# Fitting a nanobody to N5-carboxyaminoimidazole ribonucleotide mutase

A tryptophan on a helix is the landmark of this site on N5-carboxyaminoimidazole ribonucleotide mutase, a bacterial enzyme of purine synthesis. Near it lie an aspartate and a strand bearing an arginine. The binder is a nanobody, an antibody domain whose framework supports the loops CDR1, CDR2 and CDR3.

Target sequence: MSEPTVGIIMGSDSDWPVMGEAAAALEEFDVPFEARVVSAHRMPHEMIEYGESAAARGIRVIIAGAGGAAHLPGMVASVTTLPVIGVPVPLKYLDGMDSLLSIVQMPAGVPVATVSIGGARNAGLLAVRMLASGDAELTEKMAKFQRELRDAARAKNDRLQRES

Starting binder: EVQLVESGGGVVQPGGSLRLSCAASGFNVGTSSVYWYRQAAGIERELIASILSDGDIDYVDSVKGRFTISRDNSENTMYLQMNSLRAEDTGLYYCAAFDDTPGYGASLYWGQGTLVTVSS

The predicted pose of the binder on its target:
Amino acid sequence: MSEPTVGIIMGSDSDWPVMGEAAAALEEFDVPFEARVVSAHRMPHEMIEYGESAAARGIRVIIAGAGGAAHLPGMVASVTTLPVIGVPVPLKYLDGMDSLLSIVQMPAGVPVATVSIGGARNAGLLAVRMLASGDAELTEKMAKFQRELRDAARAKNDRLQRES
Amino acid sequence: EVQLVESGGGVVQPGGSLRLSCAASGFNVGTSSVYWYRQAAGIERELIASILSDGDIDYVDSVKGRFTISRDNSENTMYLQMNSLRAEDTGLYYCAAFDDTPGYGASLYWGQGTLVTVSS
Repeated sequence: MSEPTVGIIMGSDSDWPVMGEAAAALEEFDVPFEARVVSAHRMPHEMIEYGESAAARGIRVIIAGAGGAAHLPGMVASVTTLPVIGVPVPLKYLDGMDSLLSIVQMPAGVPVATVSIGGARNAGLLAVRMLASGDAELTEKMAKFQRELRDAARAKNDRLQRES
Repeated sequence: EVQLVESGGGVVQPGGSLRLSCAASGFNVGTSSVYWYRQAAGIERELIASILSDGDIDYVDSVKGRFTISRDNSENTMYLQMNSLRAEDTGLYYCAAFDDTPGYGASLYWGQGTLVTVSS
């Protein structure tokens, strides 16, 4: 088993159904990852320790998901030099708008690359792209993925034209 | 050392039943979040059932009413009871759990998978 190069973190185990889509995307590209529950509010020392140690442990990208007052992505971004991708996890009462605004509205100097509400799959794909910028094999895998998307779209259009 | 080991997979006819087991070691299944996933050939792993650490249970729509997730703390084992099986339920079934390590953040662990084949 390869050492993880992507860290997936979330504030609650209830976020895993959403955040697991990032893991699925990483698995498609054979990118090793770890997944942990690290609450910024209830486990602040563990969150700081995670952010400060990740690079030394071989992590190159952190994907952080949180819902509601979604402070985890921004707080881990403040204690790491690694790129942080923020996933706003939707909650029942604001459809994830509170999650999104808590993550995307970071002050200058502490960036988080924020994807759409519930957009954990694209967070995984973006992490692959970040890793691929220095990895020719992973770049080729991403190019193949893009060709498959194009081919699937063309096949769908061909079926529509035949049936019309 | 945290380990999850699935068992109970096999070949069954449509309409039949199977019970999958996932034995845990190195952490307490009763205080952890536990999950069942399935993976059909050529498709990504799909979350199908969960018990969160607070006891909340959820299922994906395609298995509601047919599958039941449970755990037995005395055996440190979780289960998936699968009834009214259909051909589309064929695939590898994985258990997963976050361990109960509080000081460093809970980590996600996976079992090796057990194969379920539904065919006549």

Residues are numbered sequentially along each chain, with no antibody scheme, so those target landmarks are W16, D13 and R36. All structures and effects on binding described here are computed, and none is measured in a laboratory. Each trial makes its swaps in the reference, the best design so far, and is judged against it.

## Trial 1: Y104→F

What happens when binder Y104, in CDR3, loses its hydroxyl?

Prediction: Y104→F is predicted to be harmless, and the reference stays. Tyrosine rests against target E49, whereas phenylalanine only grazes target V37 and M43. The E49 contact apparently counts for little in this design.

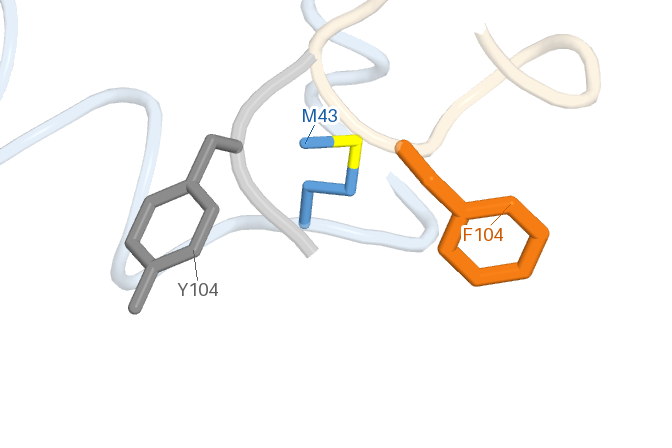
Y104→F near target M43, with the old binder laid onto the new pose, the old side chain gray, the new one orange and the target blue. The close-ups each come from a single predicted structure, whose polar contacts are dashed; only those that persist from model to model count as bonds in the text.

## Trial 2: F98→M

How does a flexible methionine compare with binder F98 in CDR3?

Prediction: With F98→M, predicted affinity falls. The phenylalanine ring nestles among target M10, W16, R36 and V37, while the variant cannot be placed reliably. Methionine is also hydrophobic, so the ring's shape probably matters.

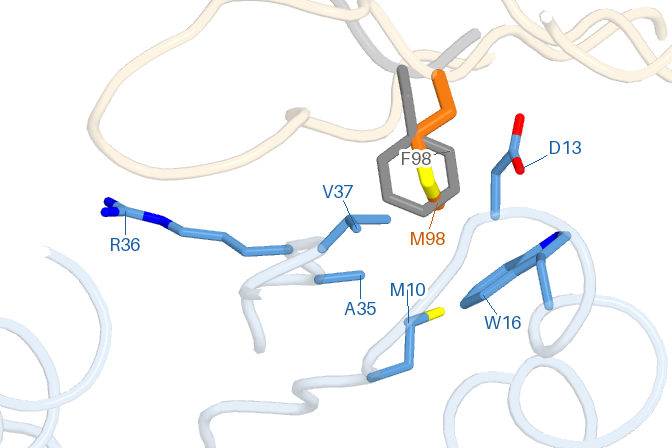
F98→M with target M10, D13, W16, A35, R36 and V37.

## Trial 3: S33→R

What does a long, positive side chain do in place of binder S33 in CDR1?

Prediction: S33→R is predicted to be harmful. Serine touches target D13 and hydrogen-bonds to it. Arginine could in principle pair with that aspartate, but no dependable binding pose emerges, perhaps because it lacks room.

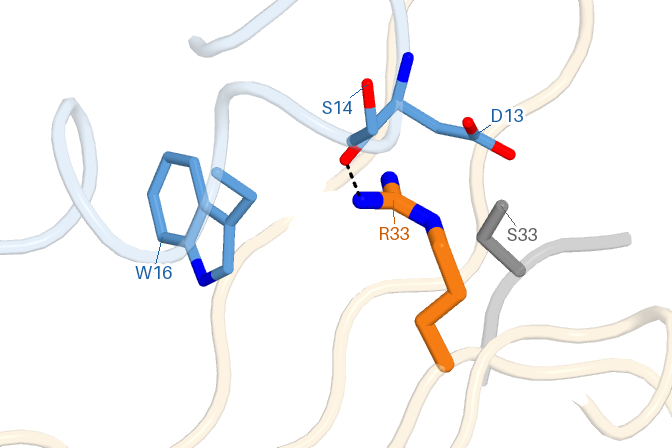
S33→R with target D13, S14 and W16.

## Trial 4: G105→D

What if binder G105, in CDR3, gains an acidic side chain?

Prediction: Predicted affinity is lower with G105→D. Glycine skims target R36, V37, V38 and M43, and the variant's placement is uncertain. The loop may need glycine's small size or its unusual backbone freedom.

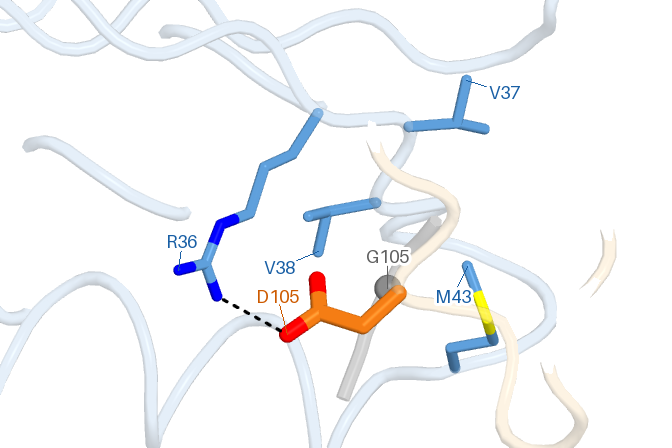
G105→D with target R36, V37, V38 and M43.

## Trial 5: F98→V

How does a compact, branched residue fare at binder position 98?

Prediction: F98→V lowers predicted affinity. The variant has no well-defined pose. Valine is probably too short to span the surface that phenylalanine covers across target M10, W16, R36 and V37.

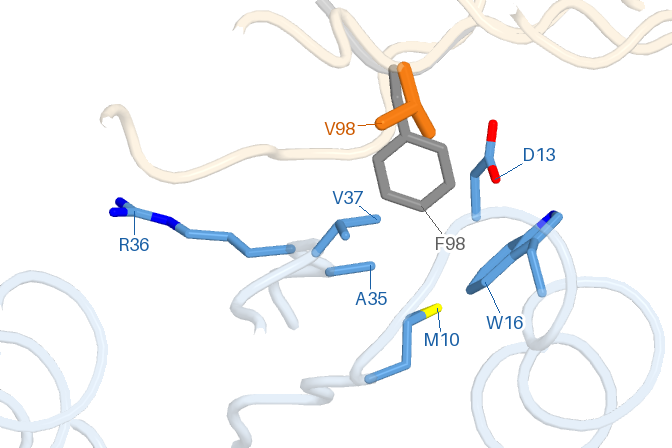
F98→V laid onto the earlier design's pose, with target M10, D13, W16, A35, R36 and V37.

## Trial 6: F98→W

What about a larger aromatic ring at the same position?

Prediction: F98→W is also predicted to be harmful. Again the variant cannot be placed with confidence. With flexible, smaller and larger replacements all falling behind, the patch around target W16 appears to match phenylalanine in both size and shape. The starting binder remains the reference.

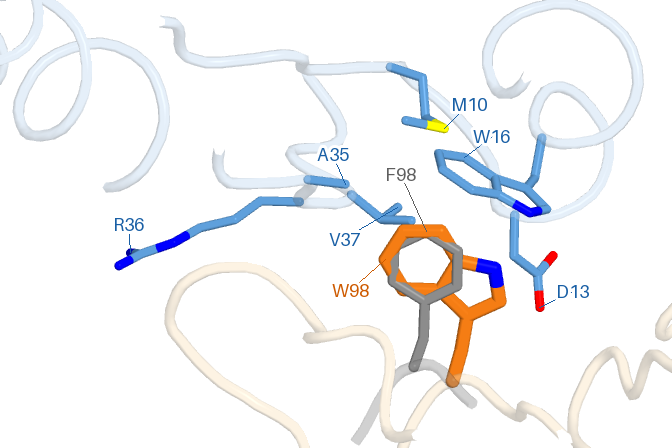
F98→W with target M10, D13, W16, A35, R36 and V37.

## Trial 7: S107→L

What follows when binder S107, in CDR3, turns hydrophobic?

Prediction: Predicted affinity rises with S107→L, and this variant becomes the reference. Serine's hydrogen bond to target R36 gives way to leucine packing against target E34 and R36. Charged residues have hydrocarbon stems, which leucine probably covers well. Nearby, binder Y104 gains contact with target R57, and the backbone of binder G105 hydrogen-bonds to target R36.

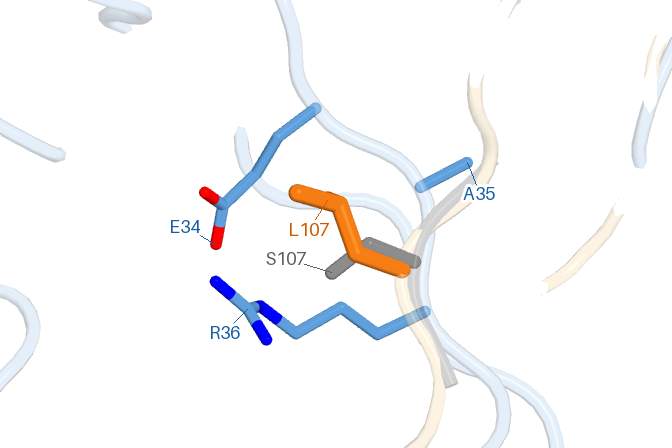
S107→L with target E34, A35 and R36.

## Trial 8: S53→K

How does lysine compare with binder S53 in CDR2?

Prediction: S53→K is predicted to be very harmful. Serine hydrogen-bonds to target D13 through its backbone and its hydroxyl, while the lysine variant finds no convincing pose. Close hydrogen-bond geometry seems to suit D13 better than a positive charge on a long chain.

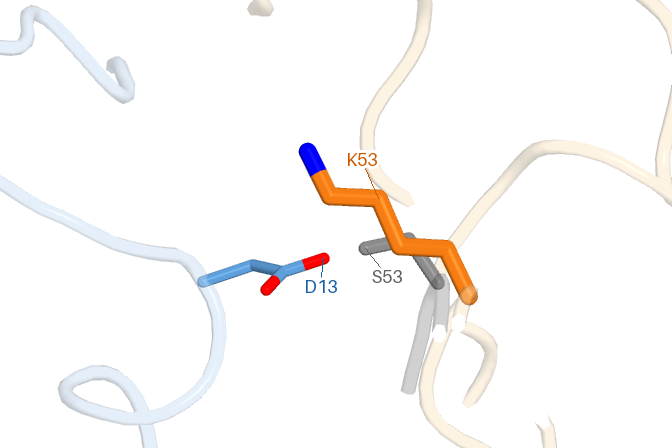
Binder S53→K with target D13.

## Trial 9: S33→A

What happens when binder S33 loses its hydroxyl?

Prediction: S33→A is predicted to be helpful and joins the reference. Alanine still lies against target D13 but gives up the hydrogen bond. The contacts alone do not explain the gain. Possibly that bond fails to repay the cost of stripping water from the hydroxyl.

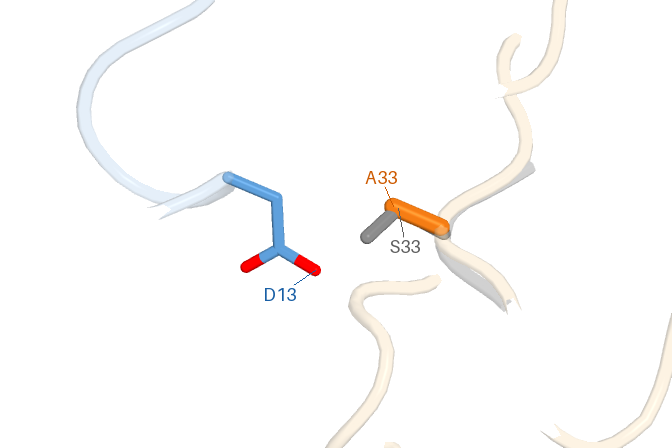
S33→A with target D13.

## Trial 10: F98→M + L108→F

What if the binder's CDR3 loses a ring at 98 and gains one at 108?

Prediction: Predicted affinity falls sharply with F98→M + L108→F. In the reference, both residues press against target W16, and L108 also touches target A35 and pairs with its backbone. The variant has no reliable pose. F98→M is unfavorable alone in trial 2, but each swap's share here is unknown.

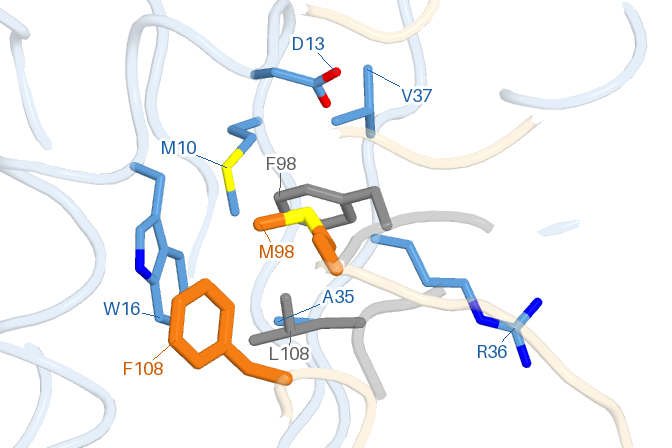
F98→M + L108→F with target M10, D13, W16, A35, R36 and V37.

## Trial 11: A33→G + D99→A

What comes of trimming binder A33 while removing a negative charge from CDR3?

Prediction: Predicted affinity is higher with A33→G + D99→A, and both swaps enter the reference. Glycine only brushes target D13, where alanine sits against it, and position 99 makes no lasting target contact in either form.

Elsewhere, binder Y104 gains a hydrogen bond to target S53, while binder L52 leaves target D13 and binder G105 loses its bond to target R36. These shifts offer no clear explanation, and neither swap can take the credit alone.

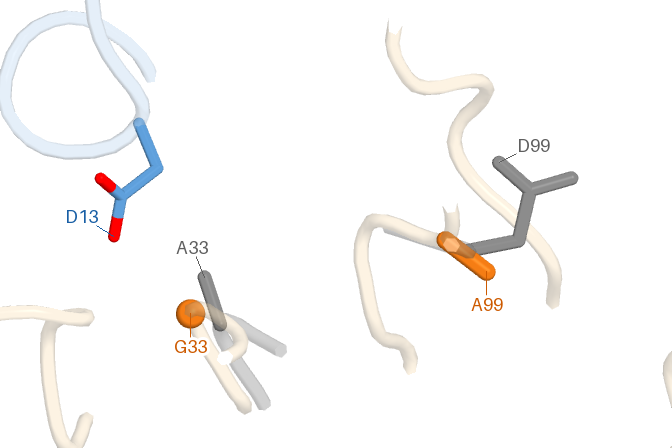
A33→G + D99→A with target D13.

## Trial 12: Y104→F + G105→M

How does the binder respond when these CDR3 neighbors become more hydrophobic?

Prediction: Y104→F + G105→M is predicted to be strongly harmful. By now Y104 lies against target R36, E49, Y50, S53 and R57, hydrogen-bonding to that serine. Phenylalanine merely grazes target V37 and E46.

Methionine settles against target V38 and E46, and binder G33 gains a backbone bond to target D13, but these evidently do not compensate. Trial 1 does not clear Y104→F of blame, because the tyrosine does much less in that design.

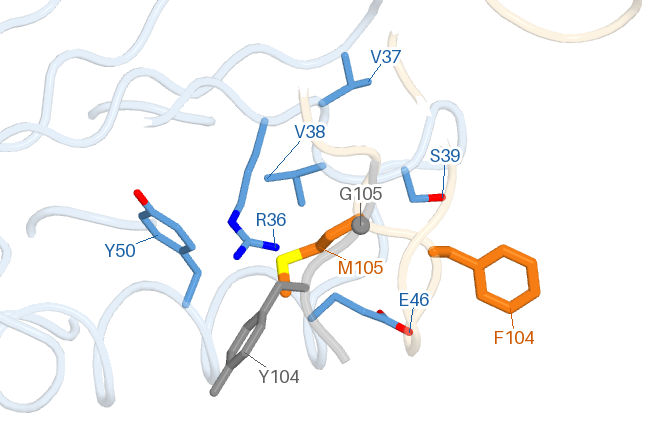
Y104→F + G105→M, with the old binder laid onto the new pose, beside target R36, V37, V38, S39, E46 and Y50.

## Trial 13: L107→E

What does a negative charge do at binder position 107?

Prediction: With L107→E, predicted affinity falls. Glutamate keeps leucine's contact with target R36 and adds a salt bridge to it, but also sits near target E34. Repulsion from that acid, with the cost of partly burying a charge, may outweigh the pairing.

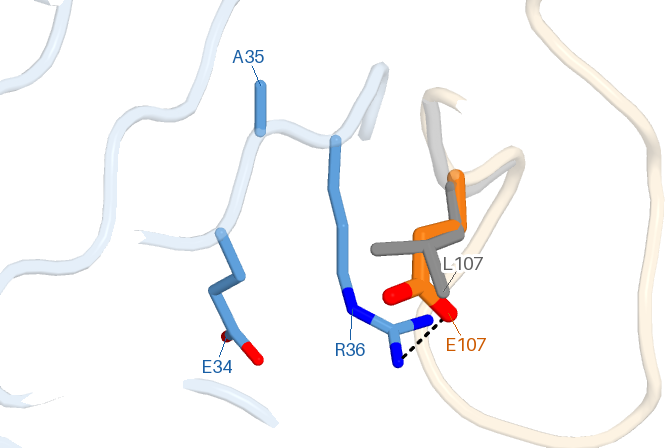
L107→E with target E34, A35 and R36.

## Trial 14: G33→A + L108→F

What if binder positions 33 and 108 both grow?

Prediction: G33→A + L108→F is predicted to be harmful. Phenylalanine keeps leucine's contacts with target W16 and A35, including the backbone bond. Binder A33 and L52 regain their packing against target D13, while binder Y104 stops packing against target S53. The ring may nudge CDR3 aside, but its effect cannot be separated from alanine's.

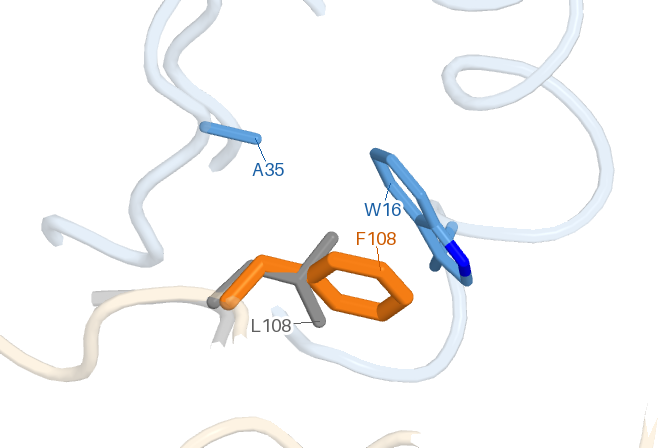
L108→F with target W16 and A35.

## Trial 15: G105→R

How does a positive side chain fare at binder position 105?

Prediction: Predicted affinity is much lower with G105→R. Where glycine makes only glancing contact, arginine leans on target E46 and forms a salt bridge with target E49, but approaches the like charge of target R36. Binder G33 gains a backbone bond to target D13.

Meanwhile binder Y104 loses its packing against target E49 and Y50 and its hydrogen bond to target S53. A side chain at 105 seems to dislodge its neighbor, as may also happen in trial 12.

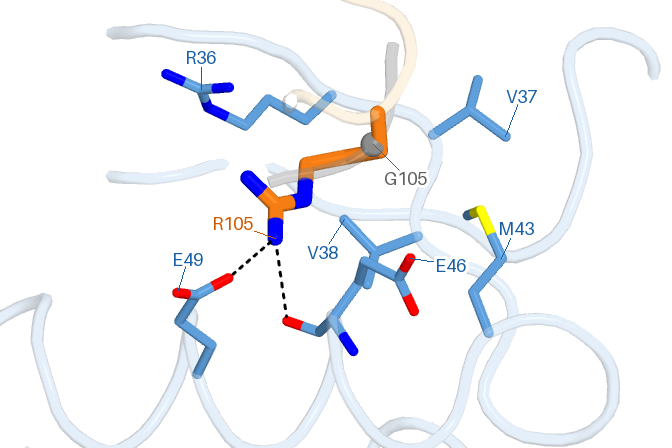
G105→R with target R36, V37, V38, M43, E46 and E49.

## Trial 16: L52→A

What happens when binder L52, in CDR2, is shortened?

Prediction: L52→A leaves predicted affinity about the same, and the reference keeps leucine. Either residue rests against target S14, which suggests that leucine's extra reach adds little.

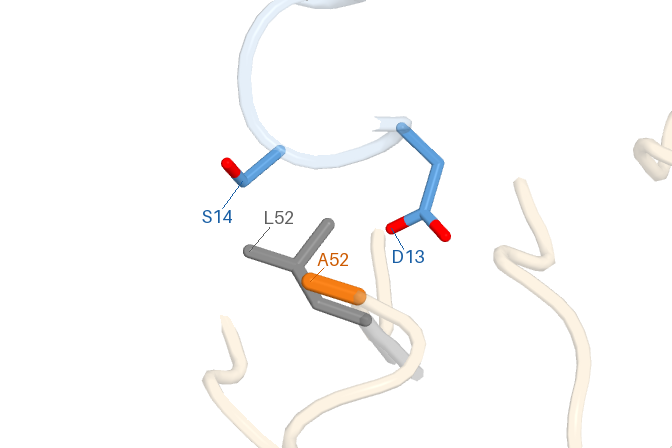
L52→A with target D13 and S14.

## Trial 17: L107→Q + L108→V

What results from a polar residue at binder position 107 and a shorter one at 108?

Prediction: Predicted affinity falls steeply with L107→Q + L108→V. Glutamine stays against target R36 and adds a hydrogen bond to it. Valine retains the contacts with target W16 and A35, backbone bond included, while binder Y104 loses its packing against target S53. Such modest changes do not account for so large a drop, and neither swap is tested alone.

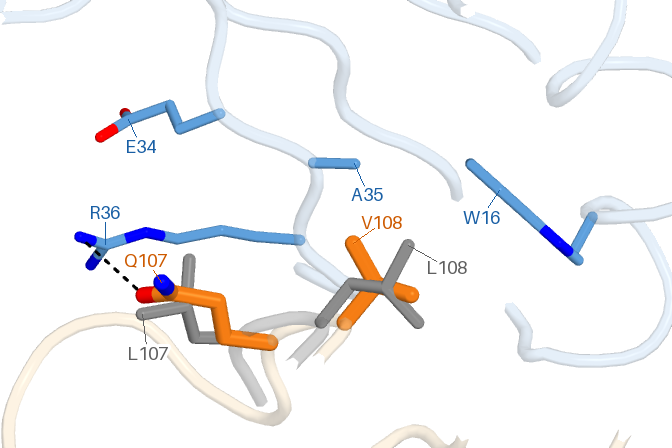
L107→Q + L108→V with target W16, E34, A35 and R36.

## Trial 18: Y35→F + A106→L

What if binder Y35 in CDR1 loses its hydroxyl while A106 in CDR3 grows?

Prediction: Y35→F + A106→L is predicted to be harmless, and the reference is unchanged. Phenylalanine stays against target W16 but loses the hydrogen bond to the backbone of target D13. Leucine keeps alanine's backbone pairing with target V37 and adds packing there, and binder L52 reaches target P17. The swaps may each be neutral, or they may cancel.

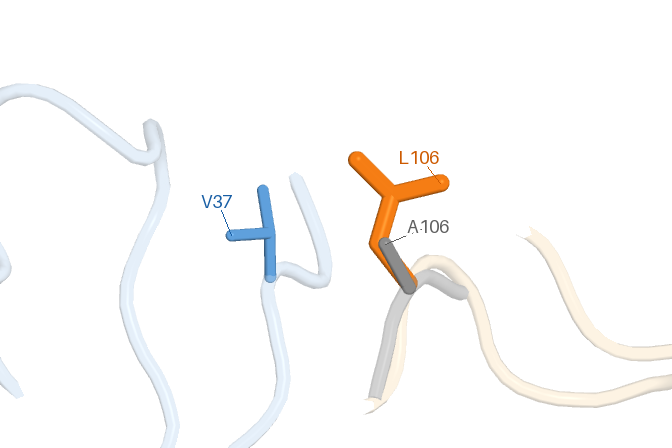
A106→L with target V37.

## The final design: S33→G + D99→A + S107→L

The best design overall is the reference set in trial 11. Its predicted affinity is much higher than the starting binder's, and its interface is modelled with moderate confidence.

Final binder: EVQLVESGGGVVQPGGSLRLSCAASGFNVGTSGVYWYRQAAGIERELIASILSDGDIDYVDSVKGRFTISRDNSENTMYLQMNSLRAEDTGLYYCAAFADTPGYGALLYWGQGTLVTVSS

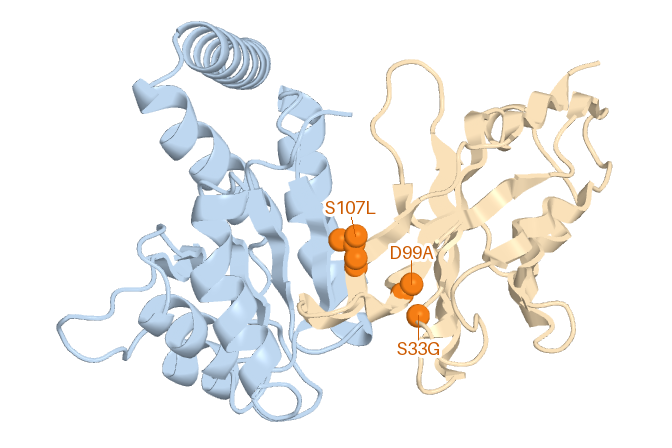
The whole final complex, with the target pale blue, the binder pale orange and the side chains that differ from the start as orange spheres.

## What this target wants from a binder

The predictions favor a closely fitted hydrophobic cluster around target W16. Binder position 98 prefers phenylalanine to methionine, valine or tryptophan. Leucine is the safest choice at 108, although its alternatives appear only in paired swaps. Binder Y35 lies against the same tryptophan, and the backbones of binder 106 and 108 pair with the target strand at V37 and A35.

The framework adds contacts that no trial probes: binder Y37 hydrogen-bonds to target W16, binder R45 forms a salt bridge with target E27, and binder L47 rests on target P17.

Around target D13, the predictions favor small binder residues, with serine at 53 for hydrogen bonding and glycine or alanine at 33. Beside target R36, they favor leucine at binder 107 over the polar residues tried. Glycine is preferred at binder 105, probably because it lets Y104 settle against the target helix carrying E49, Y50, S53 and R57. Binder position 52 tolerates alanine, and the alanine at 99 has no separately established benefit.

The main things to avoid are long positive side chains near target D13, added bulk at binder 105, and charges placed with only one partner in mind. At binder 105 and 107, a new salt bridge also brings a like charge close, and predicted affinity falls.